The most distinctive feature of this site is a tryptophan, the only one in the patch of helices where the antibody sat. A broad aromatic ring of that kind favors flat, greasy partners, yet charged residues surround it. The target was the flagellar FliJ protein from an unclassified Candidatus Xiphinematobacter, and the binder was an antibody Fv. Every structure and every effect on binding described here was computed by a structure prediction model from how it judged the interface; none was measured.

Target sequence: MNAKREKKRALVFLKLRKARAQIAAIKKSVCLRRQKETFQVWQRAEKRALDYAHTRDIEASTALKAICAKHSVYRRGLEKEYARFFWRTEQLKELQKAASEKEEAYTRALEETSRARTEHIYSESKSDQAVRFYKRVLLCHLQQLLHTESEENEEAASSRYILKSLKANFYE

Starting design: VH: QVQLKESGPGLVAPSQSLSITCTVSGFYSKLGIVSWIRQPPGKGLEWLGVIQPPSRTTYNSAFLSRLSISKDNSKSQVFLKMNSLQTDDTAIYYCVRQFFADINVWGAGTTVTVSS VL: DVLMTQTPLSLPVSLGDQASISCRSSQSLLDSDGDNLLEWYLQKPGQSPQLLIYKASNRASGVPDRFSGSGSGTDFTLKINRVEAEDLGLYYCFQSAQSQSTFGGGTKLEIK

In silico complex, binder last:
């Protein structure tokens, strides 16, 4: 039985578990930051697309009102406004596609955060278990040290008594 | 122009289930963040729940056991299902899409009456 | 759950008066960025609610400058400098600071 060796093993194990928990905590923090960043990027992309669509609709409405207010409505004027509206609609589709891609990035960040959070909880639980185990091993080691000290003191006293007895026999 | 339209059954018998469909038009097919809110006759607004990407839902705890929100991105639709209806579930039901902190688009609402 | 308390429940006014509506929450509405996640809505008769104020003090697009929001944490106020006929209706505060969002009970702004 070697309590000192077991104490050393338990300490190494504890340090490993603490390191893993610290790494998991850092990873969780990084994932949470990325989650926030991707959310904001996605929200800004959606707002940008919405604002563009609103501007397209207003400009189209304003242009059509101006055309219709004139006595001589020219076919070429209407065709030009239709082409402008169509071109803006194609640009809007690109903004919407970008927003959708940002939403997907946000979704992936959410999944990464969920996994990192679970891993962190698990690693903290294992770290706590290692602390409790080390404390039990340390207590056992200290109890053995006190027991060994007691035995050595008893043995030493017995040894001194025997030696004194032996010396007395020779002189006498 | 982004529009939200709720479509529901109108009249429902007590103890039965409510299904309402929110259709989003005038934007792209992904739904983003959509909330459900109701307003009983002569009373205030009551938040029911929200669906967020990819399909994460959060519900008002008072309705948690009987409320379900889901979506179909390909159809640009969000669904509200509420079980075990009672007469006090009579209300106008709204869907709301959030685009940013300062822009929310509300549907016109659909009236659901729970009566024998 | 966050409890949102609005006062008064009914606010009779004359046109041109200043109106003030209070909203108190049971928990702080501040987020980690220092923003108060509180909104004010107006529901005119026969209409869906419309956003007036977001993040406690920012006016939504198209909202007249006679509307102002103030407050932080748990106590918030909406003020209307000179009430016009189009301002009449139901006012609600709304929090989104927690996982569950909550509306206040509402305040009816009406003519004396």
């Amino acid at each position: 039985m070697n309590a000192k060796r077991e104490k050393k093993r338990a300490l190494v194990f504890l340090k490993l578990r603490k390191a893993r928990a610290q790494i998991a905590a850092i990873k969780k923090s990084v994932c949470l930051r990325r989650q926030k960043e991707t959310f904001q990027v996605w929200q800004r992309a959606e707002k940008r697309a919405l604002d563009y669509a609103h501007t397209r609709d207003i400009e189209a409405s304003t242009a059509l009102k101006a055309i219709c207010a004139k006595h001589s409505v020219y076919r070429r004027g209407l065709e030009k406004e239709y082409a402008r509206f169509f071109w803006r609609t194609e640009q809007l589709k690109e903004l919407q596609k970008a927003a959708s891609e940002k939403e997907e990035a946000y979704t992936r960040a959410l999944e990464e955060t969920s996994r990192a959070r679970t891993e962190h909880i698990y690693s903290e639980s294992k770290s706590d278990q290692a602390v409790r185990f080390y404390k039990r091993v340390l207590l056992c080691h200290l109890q053995q040290l006190l027991h060994t000290e007691s035995e050595e003191n008893e043995e030493a006293a017995s040894s001194r008594y025997i030696l004194k007895s032996l010396k007395a026999n020779f002189y006498e | 122009q982004v529009q939200l339209k709720e479509s529901g059954p109108g009249l429902v018998a007590p103890s039965q289930s409510l299904s309402i469909t929110c259709t989003v038009s005038g934007f792209y097919s992904k739904l983003g963040i959509v909330s459900w809110i109701r307003q009983p006759p002569g009373k205030g607004l009551e938040w029911l729940g929200v669906i967020q990407p990819p399909s994460r839902t959060t519900y008002n705890s008072a309705f948690l056991s009987r409320l379900s929100i889901s979506k179909d991105n390909s159809k640009s639709q969000v669904f509200l299902k509420m079980n075990s209806l009672q007469t006090d579930d009579t209300a106008i039901y709204y869907c709301v899409r959030q685009f940013f902190a300062d822009i929310n688009v509300w549907g016109a609402g659909t009236t659901v009456t729970v009566s024998s | 759950d966050v409890l949102m308390t609005q006062t008064p429940l009914s606010l009779p006014v004359s046109l041109g008066d200043q109106a003030s509506i209070s909203c108190r929450s049971s928990q702080s509405l501040l987020d980690s960025d220092g923003d108060n996640l509180l909104e004010w809505y107006l529901q005119k008769p026969g209409q869906s609610p419309q956003l007036l104020i977001y993040k406690a003090s920012n006016r939504a697009s198209g909202v007249p400058d006679r509307f102002s929001g103030s407050g932080s944490g748990t106590d918030f106020t909406l003020k209307i400098n000179r009430v016009e006929a189009e301002d009449l209706g139901l006012y609600y505060c709304f929090q989104s600071a927690q996982s569950q969002s909550t509306f206040g009970g509402g305040t009816k702004l009406e003519i004396k």

Residues are numbered sequentially along each chain. The tryptophan was target W42, covered by heavy-chain I33 and P53. Nearby, heavy-chain R97 formed a salt bridge with target E46, and heavy-chain D102 formed one with target K47. Heavy-chain F99 and I103 packed against target L50. The light chain contributed one contact, a salt bridge from D33 to target K36.

Each variant below was compared with the parent, the best design up to that point.

**Variant 1: F100A and L37Y**

The first variant joined heavy-chain F100A to light-chain L37Y. In the parent, here the starting design, F100 sat in CDR-H3 and packed on target Q43 and K47, while L37 had no steady contact with the target. The result was a large predicted gain, and both mutations were carried forward. A100 still packed on K47, and its backbone now hydrogen-bonded to Q43. Light-chain D31 also gained a salt bridge with K36. A small residue may suit this polar spot better than a bulky ring, though the two mutations were not separated.

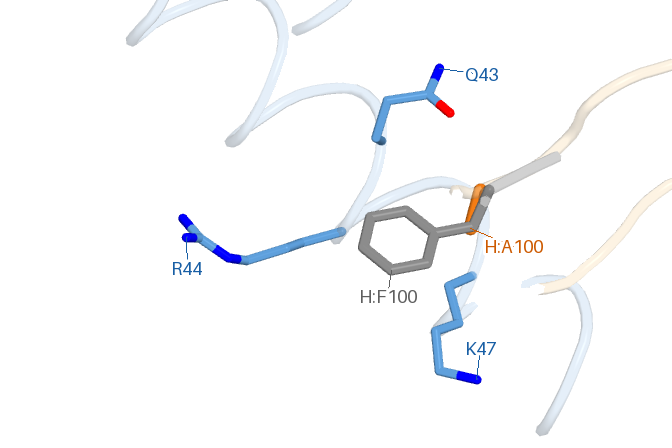
Heavy-chain F100A beside target Q43, R44 and K47, with the old side chain in gray, the new one in orange and the target in blue. Here and below, any dashes link polar atoms that lie close in one sampled model; the text counts only contacts that most of the models share.

**Variant 2: Y28F and F99L**

Both mutations were in the heavy chain. Y28, in CDR-H1, hydrogen-bonded to target E46 and packed on Q96; F99, in CDR-H3, packed on L50. Together the changes brought a large predicted loss, so the parent stayed. The model settled on no reliable arrangement, which leaves no contacts to explain the result.

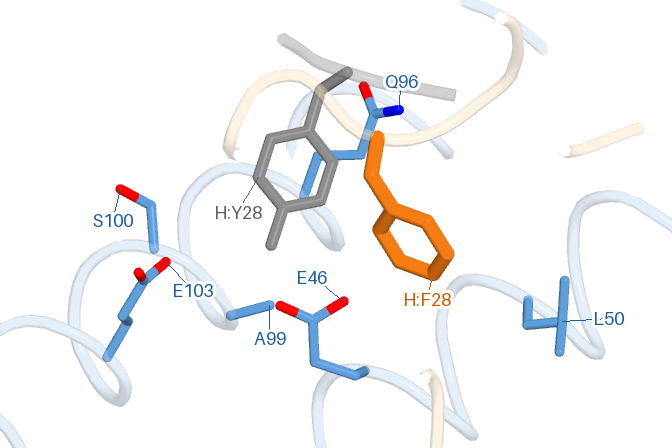
Heavy-chain Y28F near target E46, L50, Q96, A99, S100 and E103.

**Variant 3: D102L and D31G**

Here two acidic residues were replaced. Heavy-chain D102L altered the partner of target K47, and light-chain D31G altered a partner of K36. A large predicted loss followed, and the parent was kept. Neither new residue held a steady contact, so both salt bridges were gone. Leucine and glycine carry no charge to offer a lysine, which probably contributed.

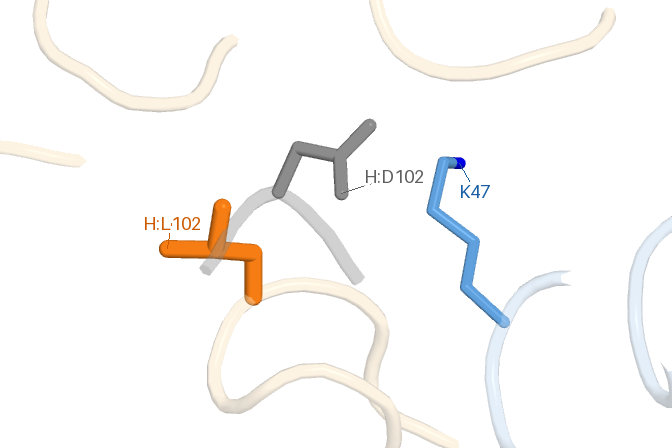
Heavy-chain D102L facing target K47.

**Variant 4: Y28F, F99L and S99E**

The heavy-chain pair Y28F and F99L returned, now with light-chain S99E. As before, Y28 touched target E46 and Q96, and F99 touched L50; light-chain S99 had no steady contact. The model again gave a large predicted loss, and the parent remained. F28 packed on E46 and L50, and light-chain E99 formed a salt bridge with target R117. However, L99 made only fleeting contact, and heavy-chain K30 lost its salt bridge with E104. The weaker grip of L99 may have mattered, but the three mutations cannot be untangled.

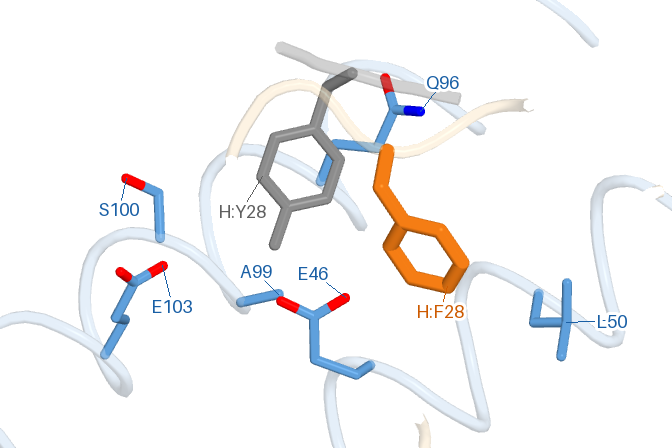
Heavy-chain Y28F near target E46, L50, Q96, A99, S100 and E103, in the variant that also carried F99L and S99E.

**Variant 5: K30Y, P53I and A100N**

This variant changed three heavy-chain loops. K30 hydrogen-bonded to target S100 and paired with E104, P53 packed on W42 and E103, and A100 held Q43 through its backbone while packing on K47. The outcome was a large predicted loss, with the parent unchanged. No trustworthy placement emerged for the new residues. With three contacting positions altered at once, the cause cannot be assigned.

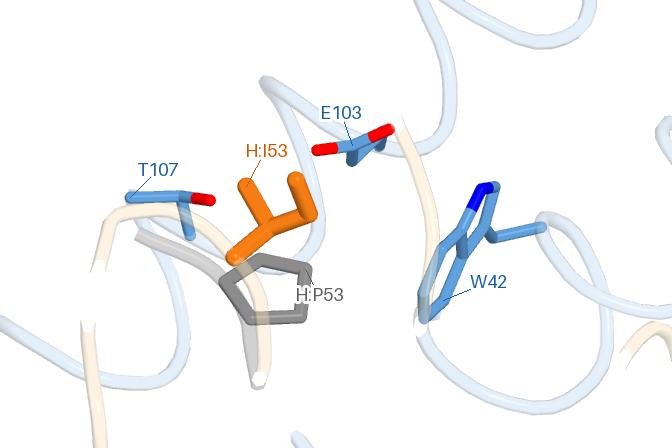
Heavy-chain P53I laid onto the parent's pose, near target W42, E103 and T107.

**Variant 6: F99Q and A100L**

Two neighbors in CDR-H3 changed together: heavy-chain F99, which packed on target L50, and A100, which contacted Q43 and K47. This pair, too, gave a large predicted loss, and the parent stood. The new side chains could not be placed with confidence. Leucine is larger than alanine, so crowding at position 100 is one possible reason.

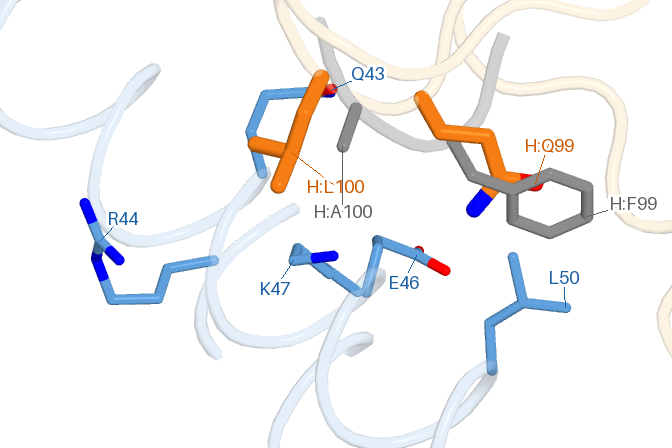
Heavy-chain F99Q and A100L near target Q43, R44, E46, K47 and L50.

**Variant 7: Y28F, F99S and S32D**

Heavy-chain Y28F was now combined with heavy-chain F99S and light-chain S32D. Y28 touched target E46 and Q96, F99 packed on L50, and S32 only grazed K36. There was essentially no predicted change, neither gain nor loss, and the parent was retained. F28 packed on E46, A49, L50 and A99, while neighboring F27 reached A53 and L92 and hydrogen-bonded to Q96 through its backbone. S99 made only slight contact. The new greasy contacts of CDR-H1 may have offset what the small, polar serine gave up.

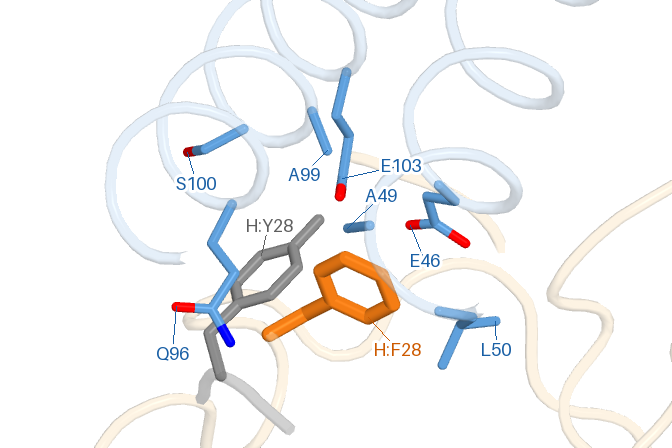
Heavy-chain Y28F near target E46, A49, L50, Q96, A99, S100 and E103, in the variant that also carried F99S and S32D.

**Variant 8: P53G and D31S**

Heavy-chain P53, in CDR-H2, packed on target W42 and E103; light-chain D31 formed a salt bridge with K36. Changing them to glycine and serine produced a large predicted loss, and the parent was kept. No dependable pose showed what replaced those contacts. Glycine has no side chain with which to cover W42, a likely part of the problem.

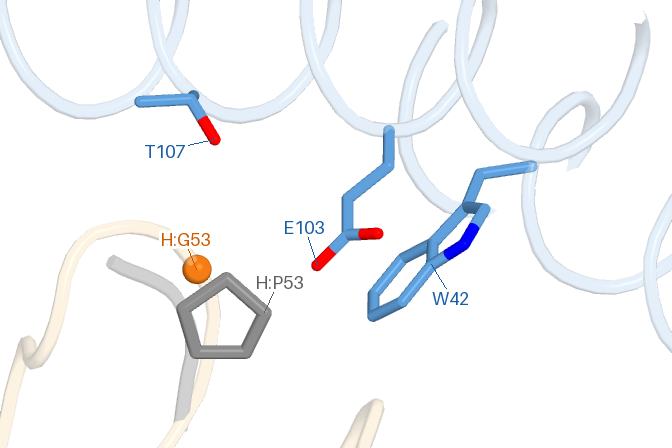
Heavy-chain P53G near target W42, E103 and T107.

**Variant 9: F27T, I33A and D102Y**

Three heavy-chain contacts changed here. F27 packed on target A49 and L50, I33 on F39 and W42, and D102 formed its salt bridge with K47. The model returned a large predicted loss, so the parent did not change. The new contacts could not be read reliably. Threonine and alanine offer less greasy surface, and tyrosine lacks aspartate's negative charge, so all three changes may have contributed.

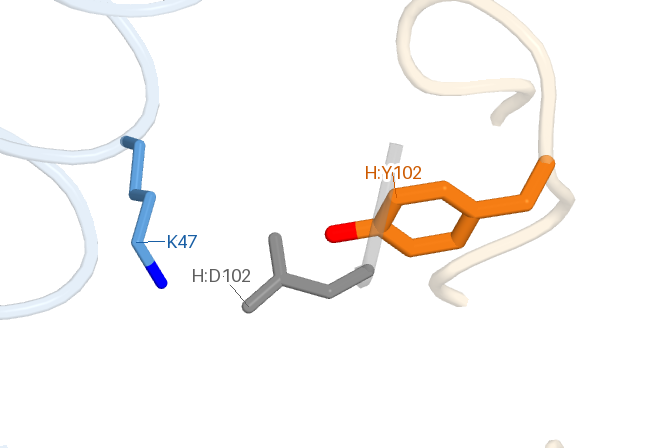
Heavy-chain D102Y laid onto the parent's pose, near target K47.

**Variant 10: F99L and I103L**

Both heavy-chain residues, F99 and I103, packed on target L50 from CDR-H3. Replacing each with leucine led to a large predicted loss, and the parent held its place. The model found no convincing arrangement. Leucine is itself greasy, so polarity does not explain the result, and the contacts give no further clue.

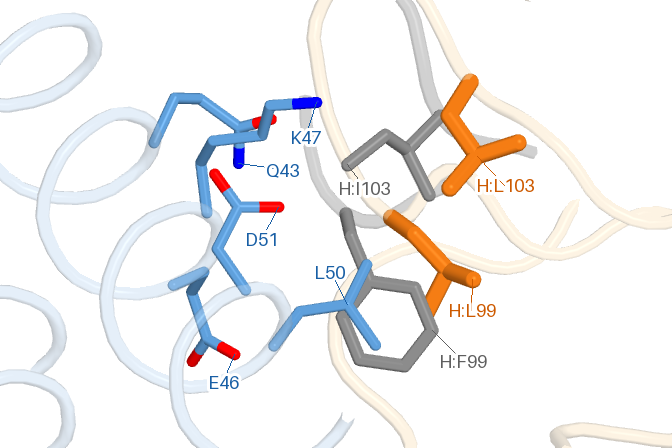
Heavy-chain F99L and I103L near target Q43, E46, K47, L50 and D51.

**Variant 11: Y28F, L31P and Q98N**

Heavy-chain Y28F appeared again, this time with heavy-chain L31P and light-chain Q98N. Y28 hydrogen-bonded to target E46 and packed on Q96; neither L31 nor Q98 had a steady contact. This time there was a plain predicted gain, and all three mutations were carried forward. F28 packed on E46, A49, L50 and A99, and F27 reached A53, L92 and Q96. In exchange, the salt bridges from K30 to E104 and from light-chain D31 to K36 disappeared. Phenylalanine probably suited the greasy part of this patch, but the same F28 contacts had brought no gain alongside S99, so it cannot take sole credit.

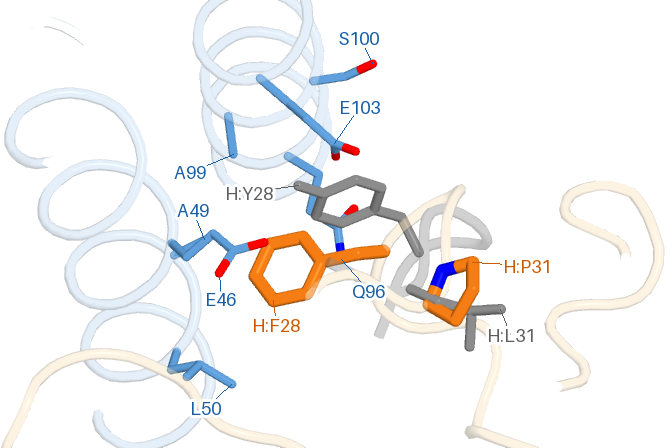
Heavy-chain Y28F and L31P near target E46, A49, L50, Q96, A99, S100 and E103.

**Variant 12: F27Y, G32W and A100Q**

All three mutations were in the heavy chain. F27 packed on target A49, L50, A53, L92 and Q96, G32 brushed W42, and A100 contacted Q43 and K47. They gave a large predicted loss, and the parent stayed. The whole pose shifted: Y27 packed on H54, W32 covered F39, W42, Q43 and E46, and F28 lost its contacts with E46, A49 and A99. The added bulk may have displaced CDR-H1, although no single mutation can be blamed.

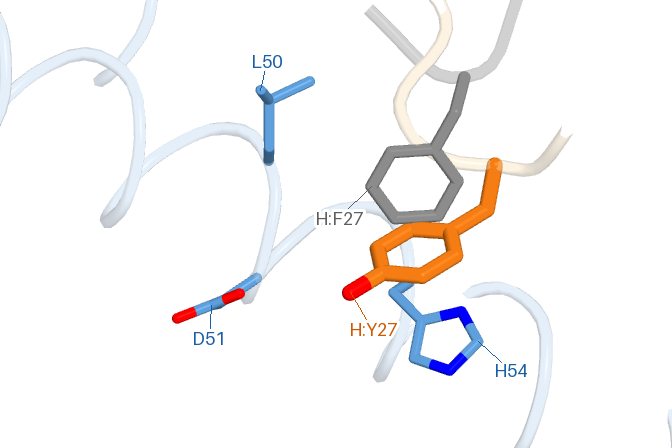
Heavy-chain F27Y near target L50, D51 and H54, with the old binder laid onto the new pose.

**Variant 13: P31L, T58N and F99L**

In the heavy chain, P31L restored an earlier residue, T58N changed CDR-H2, and F99L altered a side chain packed on target E46 and L50. P31 and T58 had no steady contacts. The combination brought a large predicted loss, leaving the parent in place. The pose was too uncertain to show new contacts, and the reason remains open.

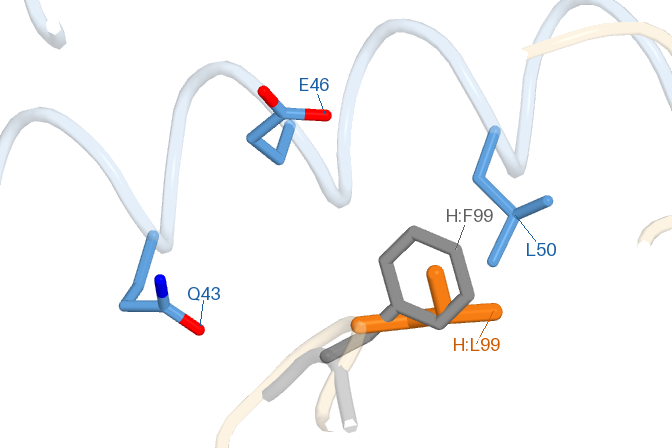
Heavy-chain F99L near target Q43, E46 and L50.

**Variant 14: F28T and R56G**

Heavy-chain F28 packed on target E46, A49, L50 and A99, while R56 hydrogen-bonded to Y106 and packed on L110. Their replacement by threonine and glycine caused a large predicted loss, and the parent was kept. T28 packed only on Q96, G56 held nothing steadily, and F27 lost its reach to A53 and L92. K30 regained its links to S100 and E104, but these did not compensate. Threonine is probably too small and polar to replace phenylalanine on this greasy patch.

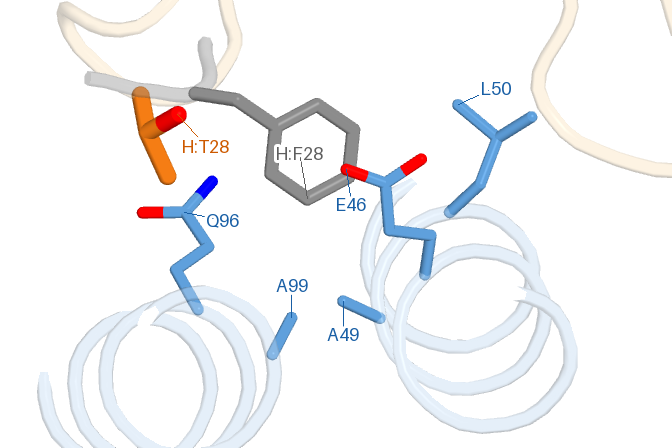
Heavy-chain F28T near target E46, A49, L50, Q96 and A99.

The best design overall was therefore the one from variant 11, a large predicted gain over the start. The model was moderately confident in its interface.

Final design: VH: QVQLKESGPGLVAPSQSLSITCTVSGFFSKPGIVSWIRQPPGKGLEWLGVIQPPSRTTYNSAFLSRLSISKDNSKSQVFLKMNSLQTDDTAIYYCVRQFAADINVWGAGTTVTVSS VL: DVLMTQTPLSLPVSLGDQASISCRSSQSLLDSDGDNYLEWYLQKPGQSPQLLIYKASNRASGVPDRFSGSGSGTDFTLKINRVEAEDLGLYYCFQSANSQSTFGGGTKLEIK

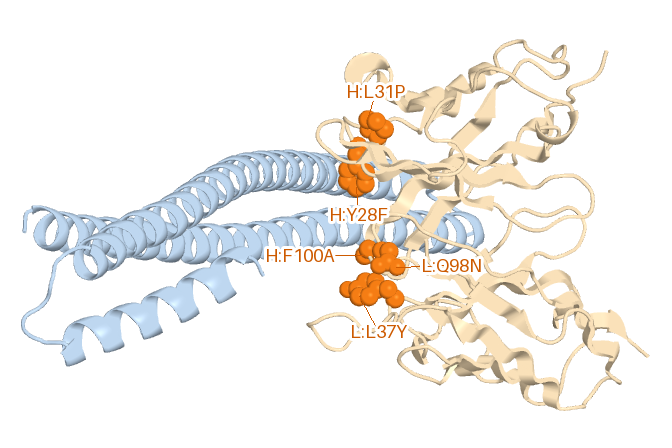
The whole final complex, with the target in pale blue, the binder in pale orange and the side chains that differ from the start as orange spheres.

**What this target wants from a binder**

The predictions favor a heavy chain that does most of the work. In CDR-H1, F27 and F28 suit the greasy stretch around target A49, L50, A53, L92 and A99; threonine at either position appeared only in losing combinations. Around W42, I33 and P53 look worth keeping, since every variant that changed them lost, though always with other mutations present.

In CDR-H3, charge should answer charge. D102 faces K47, and both uncharged replacements came with large predicted losses. R97 pairs with E46 but was never varied. Position 100 seems to want a small residue: alanine came with a gain, while asparagine, leucine and glutamine all appeared in losing sets. F99 is a sensible greasy partner for L50, and leucine there lost every time, but serine broke even in one combination, so the need for phenylalanine is not absolute.

On the light chain, D33 keeps an acidic partner for K36. The neighboring D31 salt bridge seems dispensable, since the best design lost it. Overall, the predictions advise against adding bulk at position 100, removing the charge at D102 or stripping cover from W42. Because the mutations always came in groups, each of these lessons would be best tested one change at a time.